# Nanobody changes against a DUF4398 domain-containing protein

The target was a DUF4398 domain-containing protein from a Porphyromonadaceae bacterium.

Target sequence: MKKMTGLSMVLAGYFLMISCGGIDSDAKKAAELTNQSIRQSVDLELEKSQKTYHKAQALIEKHKNTKTWNEFNRLYKMYRDQEKASPEP

Starting nanobody, numbered sequentially: QVQLAETGGGLVQPGGARTLSCAASESISNFNILGWYRQAPGKPRELVAEIVLGWLTLYGDSLKGRFTISRDNAANTVNLQMNNLAPEDTALYYCNAERYRGGRWYAYWGQGTQVTVSS

Here is the predicted structure of the unmutated complex.
Amino acid sequence: MKKMTGLSMVLAGYFLMISCGGIDSDAKKAAELTNQSIRQSVDLELEKSQKTYHKAQALIEKHKNTKTWNEFNRLYKMYRDQEKASPEP
Amino acid sequence: QVQLAETGGGLVQPGGARTLSCAASESISNFNILGWYRQAPGKPRELVAEIVLGWLTLYGDSLKGRFTISRDNAANTVNLQMNNLAPEDTALYYCNAERYRGGRWYAYWGQGTQVTVSS
Repeated sequence: MKKMTGLSMVLAGYFLMISCGGIDSDAKKAAELTNQSIRQSVDLELEKSQKTYHKAQALIEKHKNTKTWNEFNRLYKMYRDQEKASPEP
Repeated sequence: QVQLAETGGGLVQPGGARTLSCAASESISNFNILGWYRQAPGKPRELVAEIVLGWLTLYGDSLKGRFTISRDNAANTVNLQMNNLAPEDTALYYCNAERYRGGRWYAYWGQGTQVTVSS
């Protein structure tokens, strides 16, 4: 995520913080919630896991069937994959 | 070692239907995520559909309500029902399984099954 703001080097744009924040932040949060729900399931916190997953689904449904879906889905997958290890043979 | 094997690909006419099946070398209940992806030539691999923790989740604007993922515990398979196929659905379709274990995520992939839609 860029932190630059303004018009000069210290005035770099606001853009990524404001206009794209909805899609990017929603995708990041949905991905984090999905991974969290799985960790909760592995830890046998099943009711908590289900509630966490439903929160992720709400963010996903917000973008489904809208013009933002392709960008959301791409970002969501990217954030989902950030911590995953390669499979063991 | 986890092995995934896709079946059901082949040549199909526009408007047709096809079911892809993915058999796993161990119980599909051992995975937290089961999914289908596809990759057309020259394009990145994209999610078609996934089931997370036994819950159905469908992704992909290109699905247009035509594709359904399901699990068959008796057969130990994950299936993708594809209806009203069009040339843009031509791709190599991959089965995916993922699990979180020991603080780490693991992902497994099949070799893919080709679906070709042309008259």

All structures and outcomes here were predicted by models, and none was checked by experiment.

## 1. Asn32→Arg + Glu98→Gln

This candidate was predicted to bind worse than the starting nanobody, which remained the running best. Asn32 in CDR1 had rested against target Ile38, while Glu98 in CDR3 had formed salt bridges with target Lys77, Arg80 and Lys84. No reliable pose emerged. Removing an acid and adding a base may have suited this positive patch poorly, though the changes were not separated.

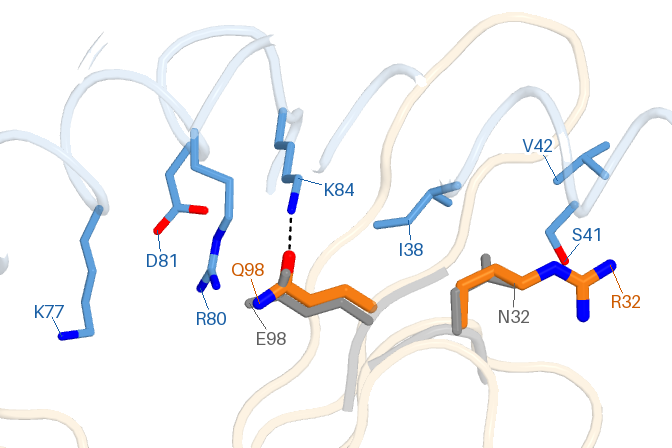
Glu98→Gln and Asn32→Arg near target Ile38, Lys77, Arg80 and Lys84, with old side chains gray, new ones orange and target residues blue. Here and below, any dashes link polar atoms that lie close in one sampled model; the discussion ignores those that don't recur across predictions.

## 2. Val52→Glu + Thr57→Leu

These CDR2 changes came out behind in the prediction and were dropped. Val52 had packed against target Ile38 and Tyr53, and Thr57 had hydrogen-bonded to target Tyr53 and Gln57. The new pose was uncertain. Either a charge beside nonpolar surface or the missing hydroxyl could have been responsible.

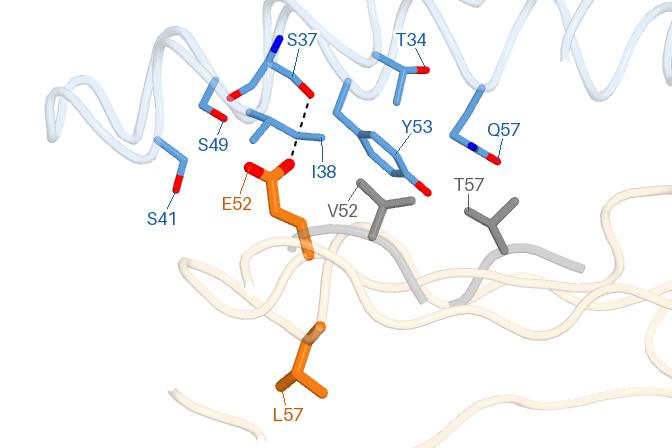
Val52→Glu and Thr57→Leu near target Ile38, Tyr53 and Gln57.

## 3. Thr57→Gln

Predicted binding was essentially unchanged, and the running best stood. The longer glutamine gave up threonine's hydrogen bonds and only grazed target Lys64. The nanobody also shifted, losing the backbone bond between its Trp105 and target Ala85. Thr57's bonds therefore appeared dispensable.

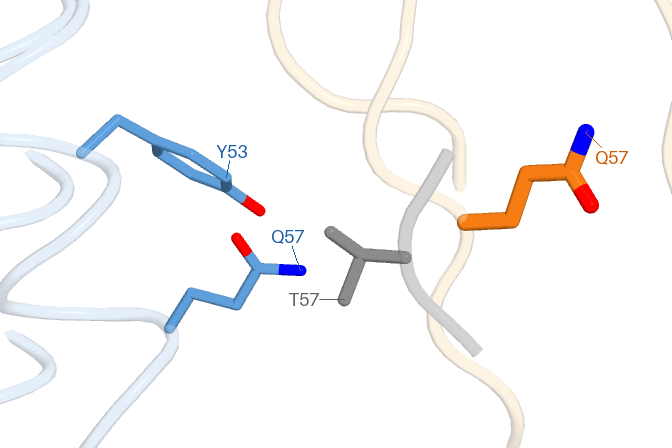
Thr57→Gln beside target Tyr53 and Gln57.

## 4. Val52→Tyr + Trp105→Tyr

The pair was predicted to be harmless but brought no gain, so it was not kept. Tyr52 left target Ile38 and hydrogen-bonded to target Ser37 and Ser49. In CDR3, Tyr105 retained tryptophan's packing on target Asn35, Ile38, Glu83 and Lys84, adding hydrogen bonds to Arg39 and the Asn35 backbone. Losses elsewhere, including the salt bridge from binder Glu50 to target Arg80, may have offset these additions.

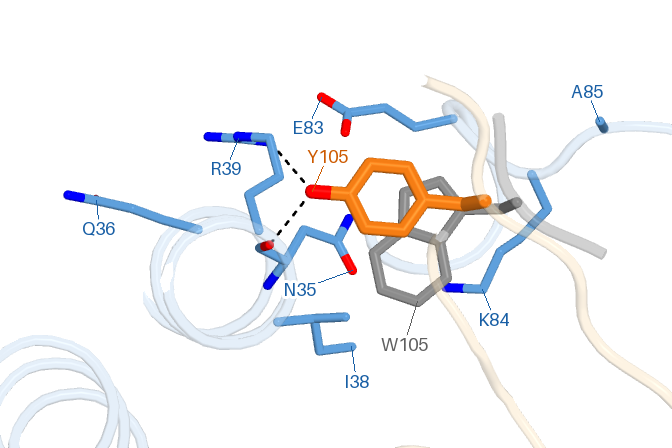
Trp105→Tyr among target Asn35, Ile38, Arg39, Glu83 and Lys84.

## 5. Tyr59→Leu + Tyr100→Ser

Together these changes were expected to reduce affinity, and both were discarded. Tyr59 in CDR2 had lain against target Ile60 and Trp69, and Tyr100 in CDR3 against target Arg39 and Val42. The model could not place the candidate confidently, perhaps because the smaller side chains covered less surface at both sites.

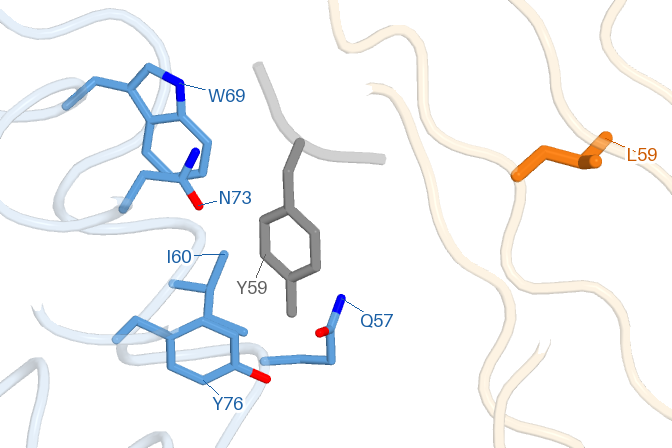
Tyr59→Leu, overlaid on the earlier pose, near target Ile60 and Trp69.

## 6. Trp105→Asn

Asparagine was predicted to be harmful, so tryptophan stayed. The indole had spanned target Asn35, Ile38, Glu83 and Lys84, and no dependable pose was found without it. A small amide probably could not replace a broad ring lying across nonpolar carbons.

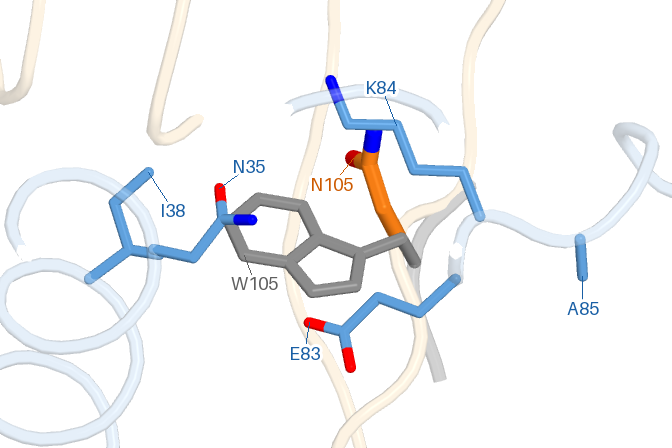
Trp105→Asn, overlaid on the earlier pose, near target Asn35, Ile38, Glu83 and Lys84.

## 7. Val52→Ile + Ala107→Ile

This candidate came out far ahead in the prediction and became the running best. Ile52 packed against target Thr34 and Ile38, where valine had met Ile38 and Tyr53. In CDR3, Ala107 had merely brushed target Ala85 and Pro87, whereas Ile107 leaned on target Lys84, whose long carbon chain can support a nonpolar partner. The pose moved, and binder Trp105 lost its backbone bond. Fuller hydrophobic packing was a plausible explanation, but each isoleucine's share was unresolved.

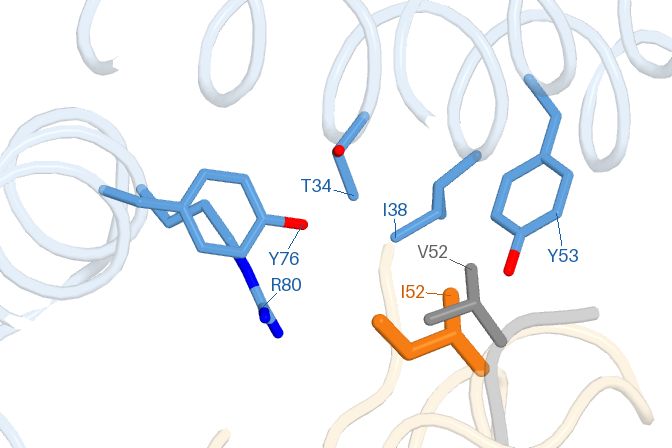
Val52→Ile among target Thr34, Ile38, Tyr53, Tyr76 and Arg80.

## 8. Tyr100→Gly

Predicted binding was sharply reduced, and the change was rejected. Glycine left nothing to cover target Arg39 and Val42, and the pose became unreliable. Lost packing, possibly with a looser CDR3, was the likely cause.

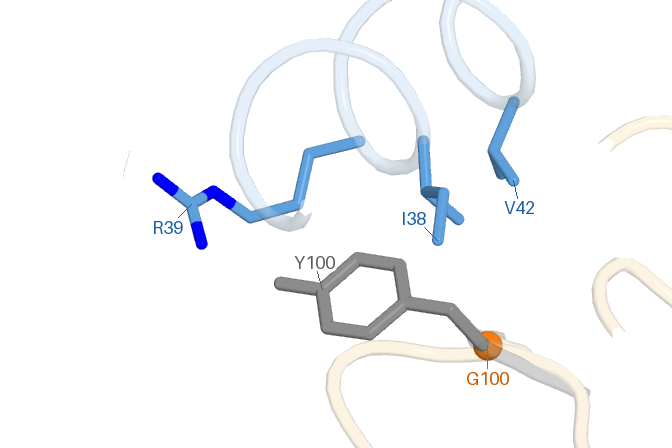
Tyr100→Gly, overlaid on the earlier pose, near target Ile38, Arg39 and Val42.

## 9. Tyr100→Arg

Arginine came out about level in the prediction, so tyrosine was retained. Arg100 no longer touched target Val42, but packed on target Ile38 and Arg39 and formed salt bridges with target Glu83 and Glu88. A long side chain with a complementary charge could apparently stand in for the ring.

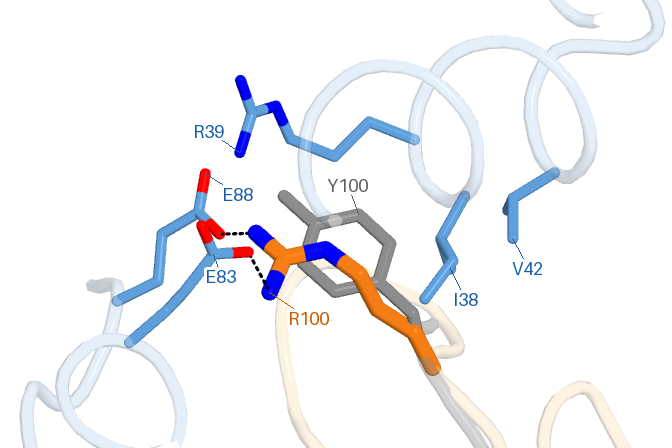
Tyr100→Arg with target Ile38, Arg39, Val42, Glu83 and Glu88.

## 10. Tyr59→Phe + Glu98→His

Expected affinity stayed about the same, and neither change was adopted. In the running best, Tyr59 only skimmed target Trp69 and Asn73, and phenylalanine made no lasting contact. His98 replaced glutamate's remaining salt bridge, to target Lys84, with a hydrogen bond. It also removed a negative charge from the vicinity of target Asp81, which may have compensated.

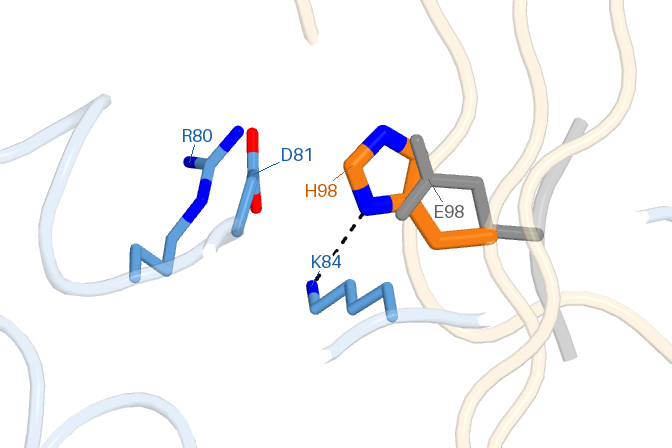
Glu98→His near target Arg80, Asp81 and Lys84.

## 11. Asn32→His + Trp55→Ala

The candidate was predicted to bind better and took over as the running best. His32 rested on target Ile38, as asparagine had. In CDR2, Trp55 had packed against target Gln50 and Tyr53, while alanine scarcely reached Tyr53. Elsewhere, binder Leu47 gained contact with target Lys77, and binder Leu58 with target Trp69. Removing the bulky ring may have let CDR2 settle differently, although histidine could also have contributed.

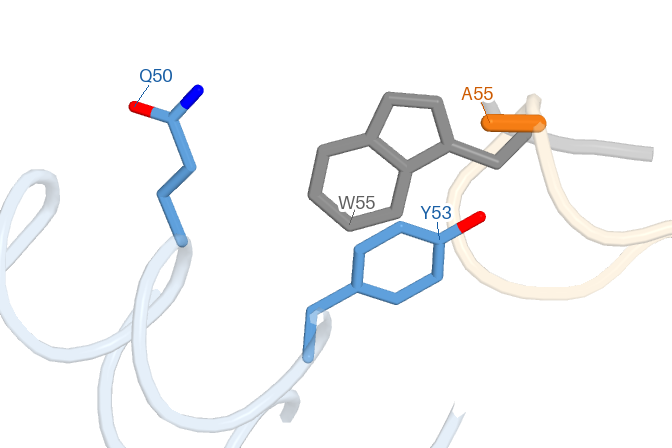
Trp55→Ala beside target Gln50 and Tyr53.

## 12. Ile107→Ser

Serine was expected to reduce affinity greatly, so isoleucine stayed. The contact with target Lys84 disappeared, as did the packing of framework Tyr37 on target Lys77. Together with the earlier alanine, this suggested that position 107 needed enough nonpolar bulk to reach the lysine.

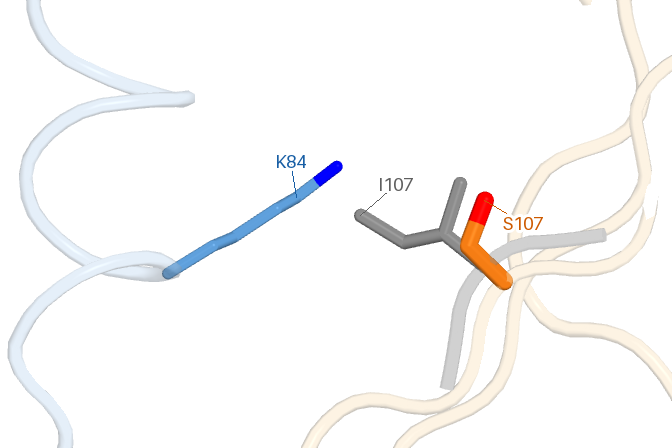
Ile107→Ser near target Lys84.

## 13. Gly103→His + Arg104→Met

Predicted binding was reduced, leaving the running best in place. Neither CDR3 position touched the target consistently before or after, and some contacts were even gained elsewhere, so the contacts did not explain the result. Altered loop shape or the lost positive charge remained possibilities.

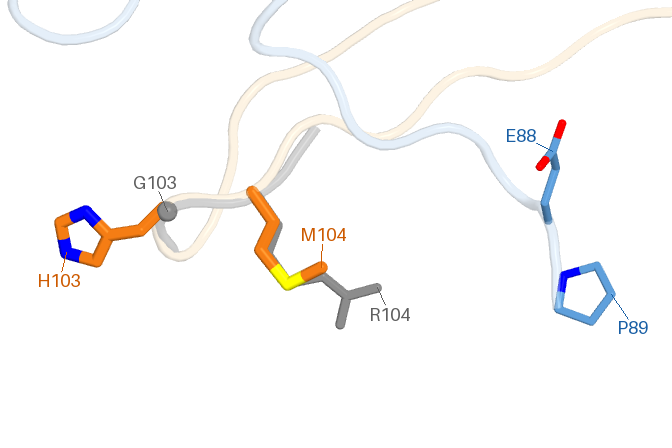
Arg104→Met and Gly103→His with target Glu88 and Pro89.

## 14. Leu56→Lys

This CDR2 change fell far behind in the prediction and was dropped. Lysine kept leucine's contact with target Tyr53 and also reached target Gln50, but binder Leu47 and Leu58 came away from target Lys77 and Trp69, respectively. A charge without an acidic partner may have unsettled the surrounding packing.

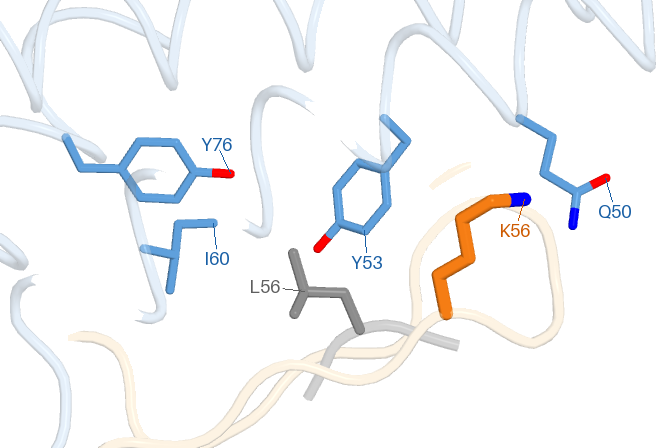
Leu56→Lys near target Gln50, Tyr53, Ile60 and Tyr76.

## 15. Leu53→Met

Methionine was predicted to be helpful and joined the running best. Both side chains packed against target Ile38 from CDR2, so no new partner accounted for the gain. The flexible, unbranched methionine may simply have fitted that surface more closely.

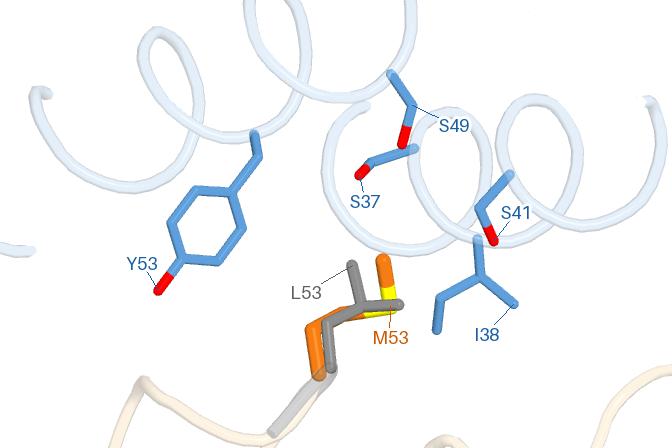
Leu53→Met among target Ser37, Ile38, Ser41, Ser49 and Tyr53.

## 16. Ala55→Asp

Predicted binding was improved, and aspartate was carried forward. Where alanine had hardly met target Tyr53, Asp55 packed against it and hydrogen-bonded to both it and target Gln57. A short carboxylate seemed well matched to these hydroxyl and amide donors, without restoring tryptophan's bulk.

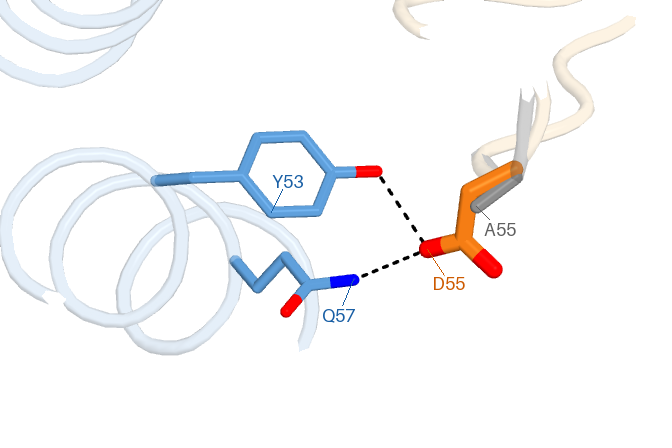
Ala55→Asp beside target Tyr53 and Gln57.

## 17. Tyr59→Phe + Arg104→Val

The model predicted worse binding for this pair, which was set aside. Phe59 preserved tyrosine's backbone hydrogen bond to target Asn73, while Val104 lost arginine's faint contact with target Glu88 and Pro89. Since Phe59 had been tolerated in candidate 10, suspicion fell on losing a positive charge near the target's acidic tail, though that change was never isolated.

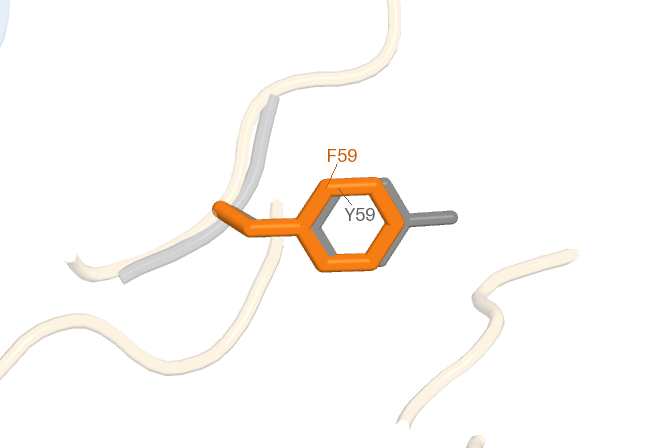
Tyr59→Phe, with no target residue close enough to be drawn.

## 18. Trp105→Tyr

On its own, this change was predicted to be very harmful and was rejected. Tyr105 kept tryptophan's contacts with target Ile38 and Lys84, added packing on target Asn35 and Glu83, and hydrogen-bonded to the target backbone. However, binder Ile52 lost its packing on target Arg80. The contacts did not clearly explain so large a drop. Tyr105 had been tolerated alongside Tyr52 in candidate 4, so its effect probably depended on the surrounding sequence and pose.

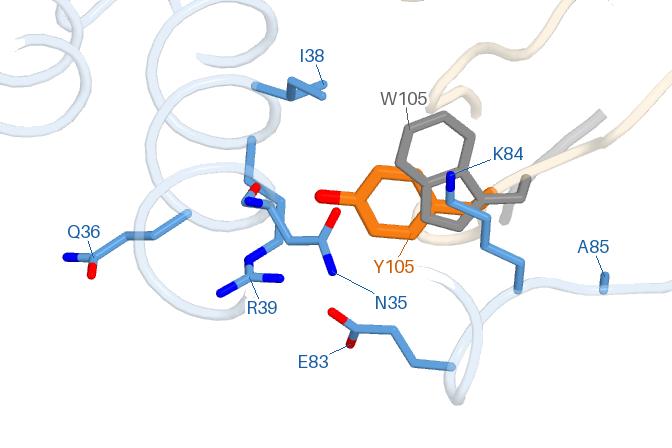
Trp105→Tyr with target Asn35, Ile38, Glu83, Lys84 and Ala85.

## 19. Tyr100→Glu

Glutamate was predicted to bind much worse, and the running best was kept. Tyr100 had packed on target Ile38 and Arg39, and its replacement gave no trustworthy pose. Although an acid might have paired with Arg39, it offered less packing surface and may have been repelled by target Glu83 and Glu88, which arginine had engaged.

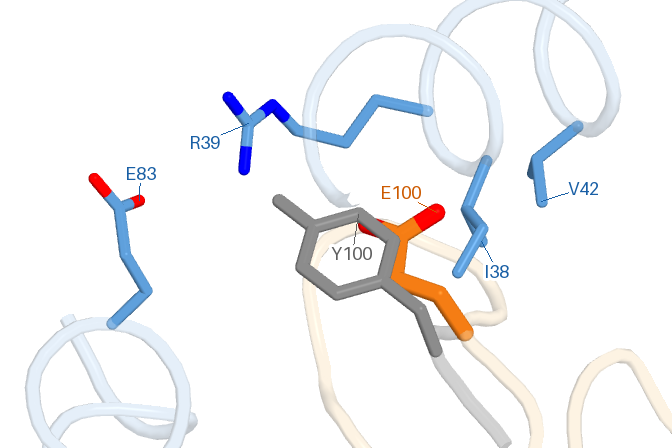
Tyr100→Glu, overlaid on the earlier pose, near target Ile38, Arg39, Val42 and Glu83.

## The final design

Candidate 16 was the best overall, carrying Asn32→His + Val52→Ile + Leu53→Met + Trp55→Asp + Ala107→Ile. It had a confidently modelled interface and was predicted to bind far better than the start.

Final sequence: QVQLAETGGGLVQPGGARTLSCAASESISNFHILGWYRQAPGKPRELVAEIIMGDLTLYGDSLKGRFTISRDNAANTVNLQMNNLAPEDTALYYCNAERYRGGRWYIYWGQGTQVTVSS

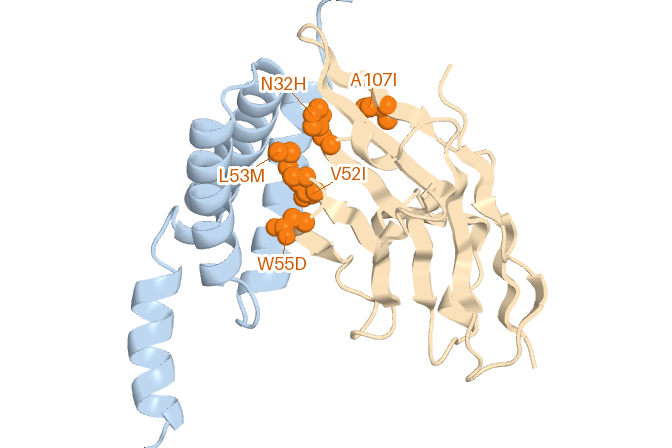
The final complex, with the target pale blue, the nanobody pale orange and side chains that differ from the start as orange spheres.

## What the predictions favored

The predictions favored substantial side chains around target Ile38 and Lys84. Binder His32, Met53, Tyr100 and Trp105 gathered on Ile38, while Trp105 and Ile107 covered Lys84. Position 100 did best with tyrosine or arginine, position 105 with tryptophan, and position 107 with a bulky nonpolar residue.

In CDR2, they favored isoleucine at 52, which ended up against target Tyr76 and Arg80, leucine at 56, and a short acid at 55 to accept hydrogen bonds from target Tyr53 and Gln57. Binder Tyr37 and Leu47 on target Lys77, Leu58 on target Trp69 and Tyr76, and Glu50 paired with target Arg80 also supported the modelled interface, but were never varied.

The changes to avoid were glycine or glutamate at 100, asparagine at 105, serine at 107, lysine at 56 and, in the final setting, tyrosine at 105. Replacing Arg104 looked risky too, though only paired changes tested it. Extra hydrogen bonds or contacts alone did not reliably improve predicted binding.